Q: The target is a putative dehydrogenase from Nocardia.

Target sequence: MRAQPTALEWVDWDGCAVDSELAMVRRLGRRLGYVVVSPPEESRLGPVELVRVLDVDAVIVPSPGHLHALTVDLLMHLVDVESV

Starting minibinder: MTNKEIAEEFLRILSKVEPKSEEAEIDVKALTRQLRFFAKNINSGISDELFAVIEARTREVADEVVEDDELAPQLYGLLPRFHREWVRFRAAQ

This is the structural model for those sequences.
């Protein structure tokens, strides 16, 4: 039996819209068939490092601007990236 | 041709590539992901910096990864138009 794919949620954690960003990302994750996972509490790791540690299949962000271009490039070598 | 259409043409060309190493397969897959992301999200705020990365990766894959004498020139042939259409797209924003 194949495990359902997982996706790391990545939002602007220091912004004022975290709850709404997470809601949008989680909705997209459900629509695409992912189990959505959060960074571990207290984690200081960036998304590239978290993808490796958590062994997720994708990263989901609220918009393309939530990731720097170099970060997107690095992520695309490892996993899919989806934006709302 | 729009940037979206050019990206879709790049994707069609890449689908014919037969990578000959694990590293080449990863590079082709990464570029495929980038071009799909670009085409899907062009109206949602693709930065100039991300475009430049995708353009550079397309050139790199054409130069160093695609070993097919018919497919590599097709990628090269579209790159100037890809750049020109991006400049036009950004000017209209």
């Amino acid at each position: 039996m194949r495990a359902q794919p997982t996706a790391l949620e990545w939002v602007d954690w220091d912004g004022c819209a975290v709850d709404s960003e997470l809601a949008m990302v989680r909705r997209l994750g459900r629509r695409l068939g992912y189990v959505v996972v959060s960074p571990p509490e207290e984690s200081r790791l960036g998304p590239v490092e978290l993808v490796r540690v958590l062994d997720v299949d994708a990263v989901i962000v609220p918009s393309p601007g939530h990731l720097h271009a170099l970060t997107v490039d690095l992520l695309m070598h490892l996993v899919d990236v989806e934006s709302v | 041709m729009t940037n979206k259409e050019i990206a879709e043409e790049f994707l069609r060309i890449l689908s014919k590539v037969e990578p000959k190493s694990e590293e080449a397969e990863i590079d082709v897959k990464a570029l495929t992901r980038q071009l799909r992301f670009f085409a899907k999200n062009i109206n949602s705020g693709i930065s100039d910096e991300l475009f430049a990365v995708i353009e550079a990766r397309t050139r790199e894959v054409a130069d160093e990864v695609v070993e097919d004498d018919e497919l590599a020139p097709q990628l090269y042939g579209l790159l100037p138009r890809f750049h020109r259409e991006w400049v036009r797209f950004r000017a209209a924003q």

A: Every structure and every effect on binding described here is computed rather than measured.

Q: Is complex formation favoured or disfavoured by the binder replacements D27→L and F37→L?

A: Strongly disfavoured, in the prediction. On the binder's second helix, F37 lies against target P64, M76, V81 and S83, while D27 only grazes target H77. The variant cannot be placed reliably. Leucine may cover that largely nonpolar patch less well than a ring, but the replacements are not separated. The starting design stays.

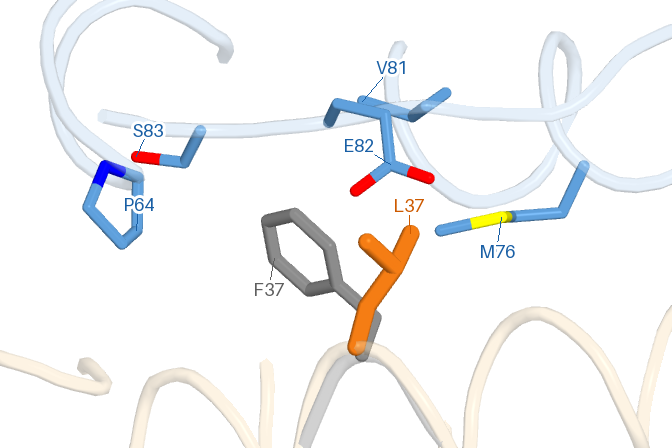
F37→L overlaid on the earlier pose near target P64, M76 and V81, with the old side chain gray, the new one orange and target residues blue. Throughout, dashed lines are the polar contacts of just the one model drawn; the description keeps to bonds found in a majority of the models.

Q: What does V53→K do to the interaction?

A: It is predicted to loosen it greatly. Binder V53, on the third helix, rests against target D73. Lysine might seem a natural partner for that acid, yet no dependable complex emerges, perhaps because the long side chain lacks room.

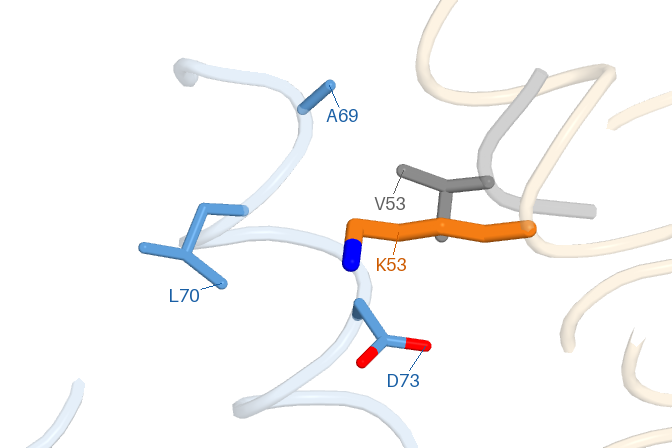
V53→K beside target A69, L70 and D73.

Q: Does Q34→V help or hurt?

A: It helps predicted binding. Binder Q34, on the second helix, hydrogen-bonds to target D73 and touches M76. Valine gives up the bond but keeps the methionine contact, suggesting that a nonpolar side chain suits this spot. This becomes the best design so far.

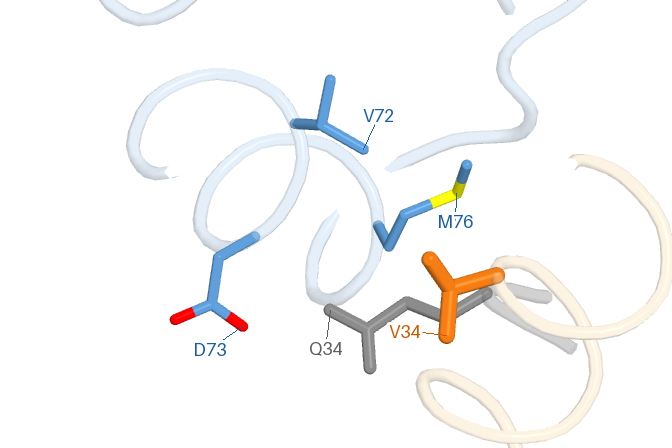
Q34→V beside target V72, D73 and M76.

Q: With V34 in place, do R33→T and E49→Q favour the complex?

A: They are computed to disfavour it heavily. Binder R33 lies along target M76 and V79, hydrogen-bonds to their backbone and forms a salt bridge with D80, whereas binder E49 hardly reaches target A69. The variant has no convincing placement. Losing arginine is the likelier cause, though this step cannot prove it.

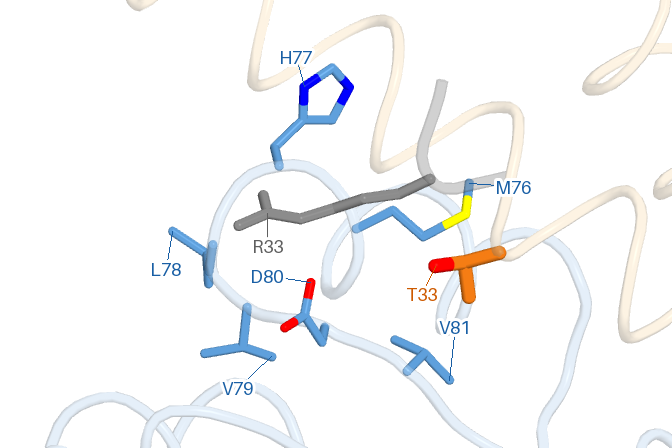
R33→T near target M76, V79 and D80.

Q: What do F37→I and S44→V do to the interaction?

A: They loosen it sharply, as modelled. Binder F37 covers target P64, M76 and V81 through S83, and binder S44 meets P64 from a loop. With both replaced, the binder's position is too uncertain to show new contacts or assign blame.

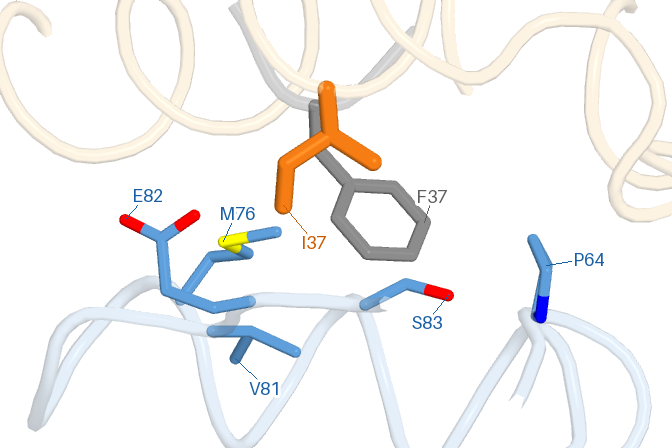
F37→I overlaid on the earlier pose near target P64, M76 and V81.

Q: Does A30→L help or hurt?

A: It hurts predicted binding badly. Binder A30, on the second helix, sits against target M76 and H77, while leucine keeps only H77. The larger side chain probably prevents the helices from nestling together.

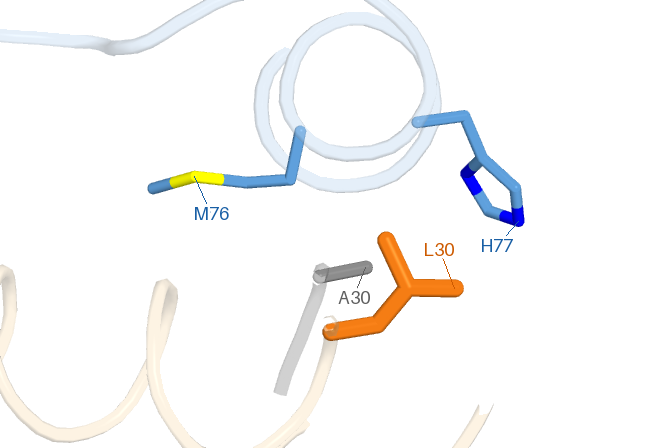
A30→L beside target M76 and H77.

Q: Is complex formation favoured by R57→E?

A: No, it is expected to be strongly disfavoured. Binder R57, on the third helix, forms a salt bridge with target D73. Glutamate still touches D73 but brings like charges together, so repulsion is a plausible cause. Binder A30 also loses contact with target M76.

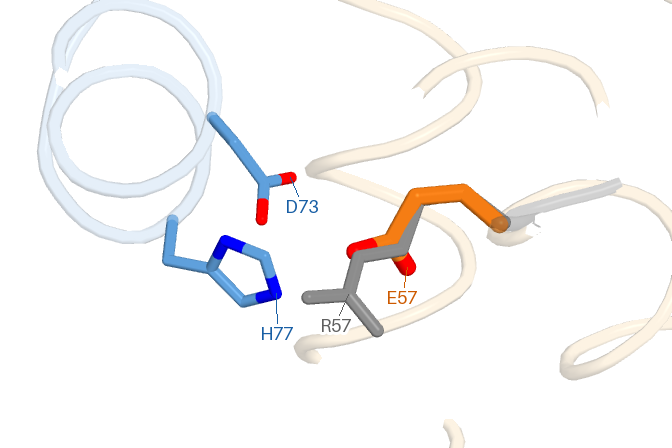
R57→E near target D73 and H77.

Q: How does N41→D affect the interaction?

A: The prediction is a much looser one. Binder N41, late in the second helix, touches target P64, and the aspartate variant finds no reliable fit. The shape hardly changes, so the likely problem is a negative charge beside the nonpolar proline ring.

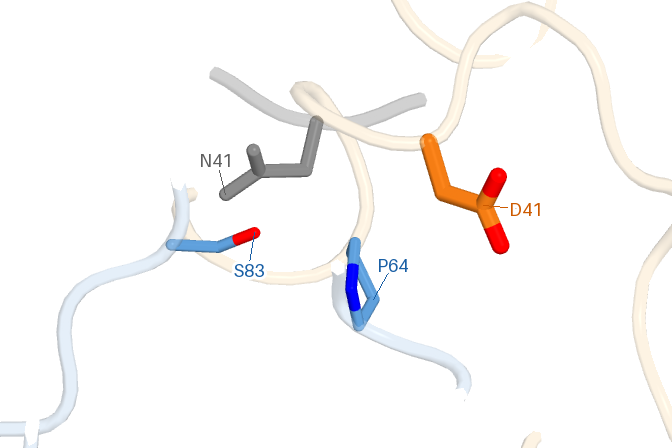
N41→D near target P64 and S83.

Q: Do D27→K and S44→N help or hurt?

A: They help, according to the prediction. Binder N44 keeps the loop's contact with target P64 and adds hydrogen bonds to S83 and the backbone of V84. Binder K27 has no lasting contact where D27 brushed target H77, but binder I26 now meets that histidine. The new bonds plausibly contribute, although neither replacement is isolated. Both join V34 in the best design so far.

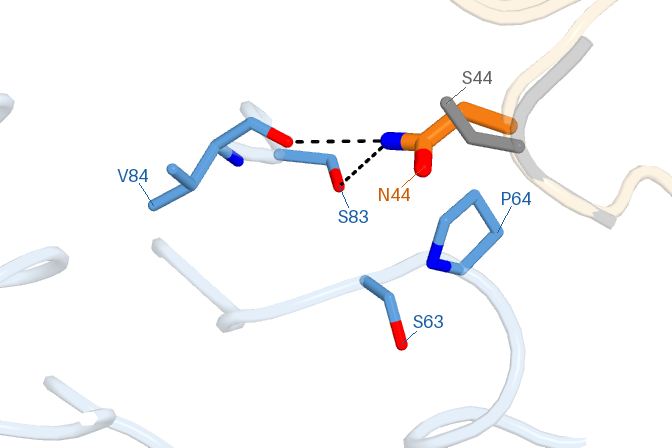
S44→N near target P64, S83 and V84.

Q: From there, do N44→H and R57→L favour or disfavour the complex?

A: They greatly disfavour the modelled complex. This step removes both the asparagine bonded to target S83 and V84 and the arginine paired with target D73. No trustworthy arrangement remains, and either loss could be responsible.

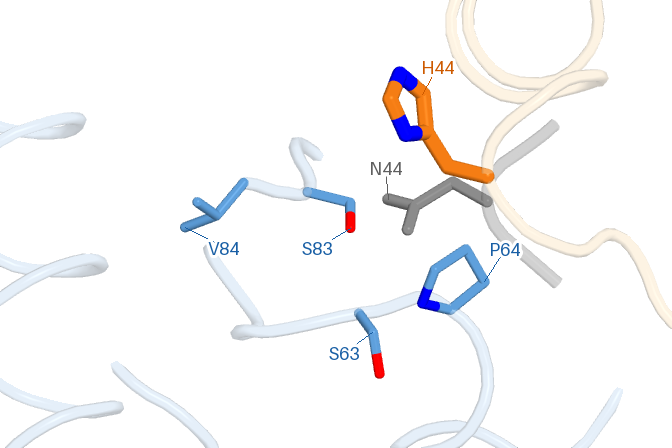
N44→H overlaid on the earlier pose near target P64, S83 and V84.

Q: What do E22→P and N43→D do to the interaction?

A: Nothing notable; it is predicted to hold. Binder position 22, in the second helix, and position 43, in the loop, make no persistent target contact before or after. Neither replacement is kept.

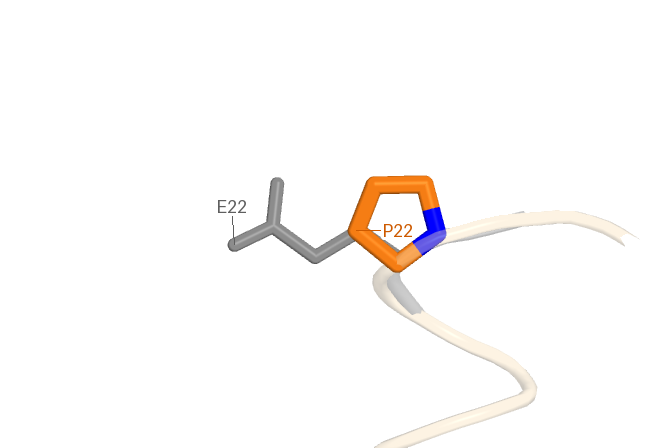
E22→P, with no target residue close enough to draw.

Q: Does F37→I alone help or hurt?

A: It hurts computed binding severely. Without the binder's ring across target P64, M76 and the strand from V81 to S83, no credible complex forms. Isoleucine is also hydrophobic, so the ring's breadth and reach probably matter, consistent with both earlier steps at this position.

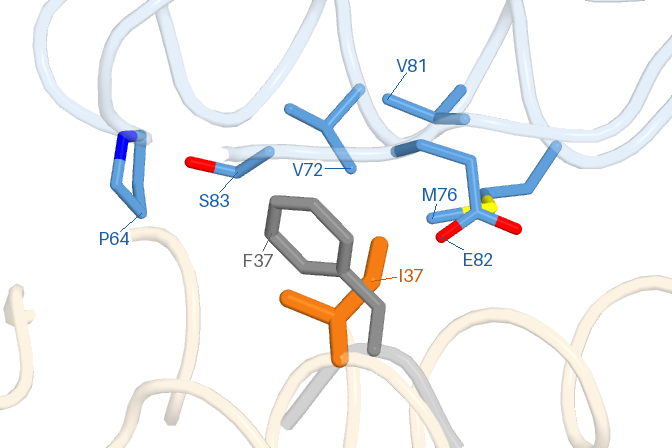
F37→I overlaid on the earlier pose near target P64, V72, M76 and V81.

Q: Is the complex favoured by A30→V with R33→N?

A: It is markedly disfavoured in the prediction. Binder V30 retains alanine's contacts with target M76 and H77, but N33 only skims target M76 and D80, losing arginine's backbone bonds and salt bridge. Binder I26 also leaves H77. Asparagine appears too short, though valine may share the blame.

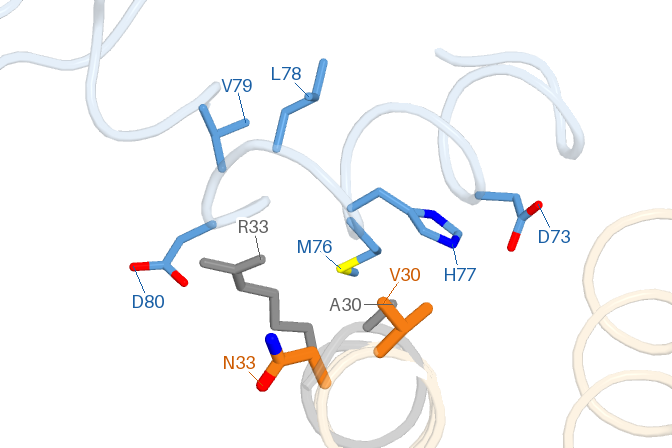
R33→N and A30→V near target M76, H77, V79 and D80.

Q: What happens to the interaction with R33→F and G45→F?

A: It is expected to loosen drastically. Phenylalanine cannot reproduce binder R33's polar bonds, and it adds bulk to the binder loop where G45 scarcely meets target P64. Either could matter, and the variant's placement is too doubtful to tell.

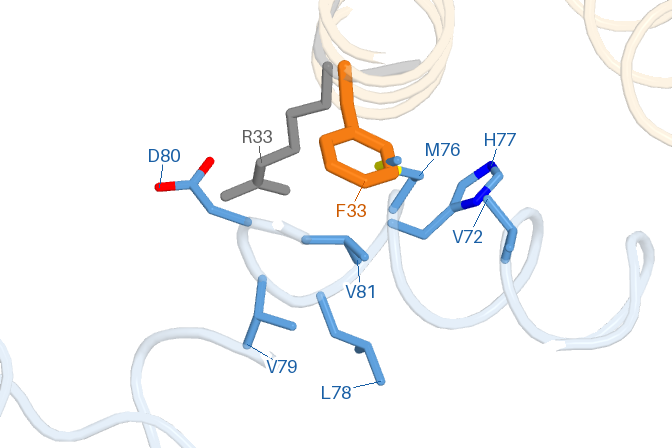
R33→F overlaid on the earlier pose near target M76, V79 and D80.

Q: Do A30→G and V34→L help or hurt?

A: Neither; predicted binding is about the same. Binder G30 has only faint contact with target M76 and H77, where alanine sat closely. Binder L34 meets M76 as valine did, and binder R57 gains contact with H77. Losses and gains may cancel, and the pair is not carried forward.

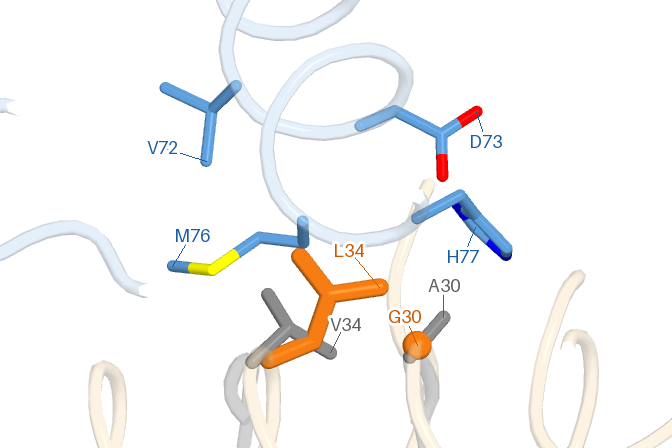
V34→L and A30→G near target V72, D73, M76 and H77.

Q: Do K27→S and V34→L favour or disfavour complex formation?

A: Neither; it is essentially unaffected, as modelled. Binder position 27 lacks a stable contact either way, and leucine again preserves the contact with target M76. Lysine itself therefore seems dispensable, but the best design so far keeps K27 and V34.

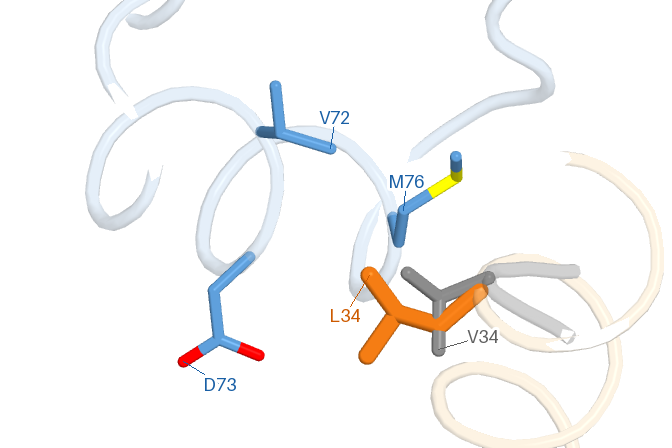
V34→L beside target V72, D73 and M76.

Q: What does I46→F do to the interaction?

A: It is predicted to loosen it. Both side chains reach target P64 from the binder's loop, so the contacts do not explain the decline. I46 stays.

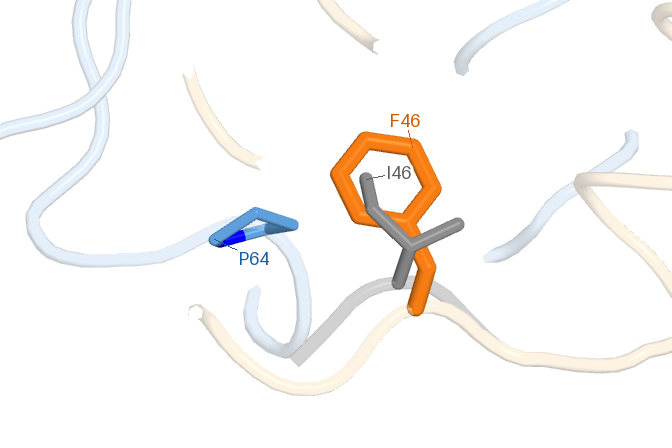
I46→F beside target P64.

Q: Which design comes out best overall?

A: The one carrying D27→K, Q34→V and S44→N, whose predicted binding is far better than the starting design's, with a confidently modelled interface.

Its sequence: MTNKEIAEEFLRILSKVEPKSEEAEIKVKALTRVLRFFAKNINNGISDELFAVIEARTREVADEVVEDDELAPQLYGLLPRFHREWVRFRAAQ

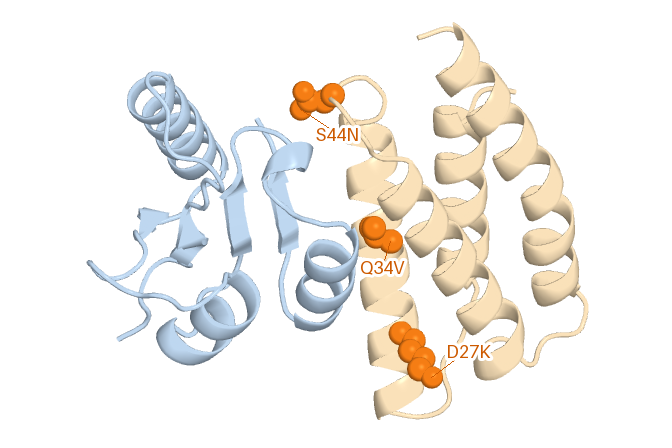
The whole final complex, with the target pale blue, the binder pale orange and side chains that differ from the start as orange spheres.

Q: What does this target want from a binder?

A: The predictions favour a nonpolar centre around target M76 and P64. On the binder, that means an aromatic ring at 37, a small residue such as alanine at 30, and valine or probably leucine at 34. Binder N41 and I46 adjoin P64, while N44 adds hydrogen bonds to target S83 and V84. Binder L50 and V53 lie along the target helix bearing A69, V72 and D73, and binder I26 meets H77.

Around that centre, they favour positive side chains facing the target's acids: binder R33 at D80, where it also bonds to nearby backbone, and binder R57 at D73. Binder K40 pairs with target E82, although, like I26 and L50, it is never varied.

The single replacements argue against isoleucine at binder position 37, leucine's bulk at 30, phenylalanine at 46, lysine at 53, and acids at 41 or 57. Every variant lacking R33 also fares far worse in the predictions, though each carries a second change.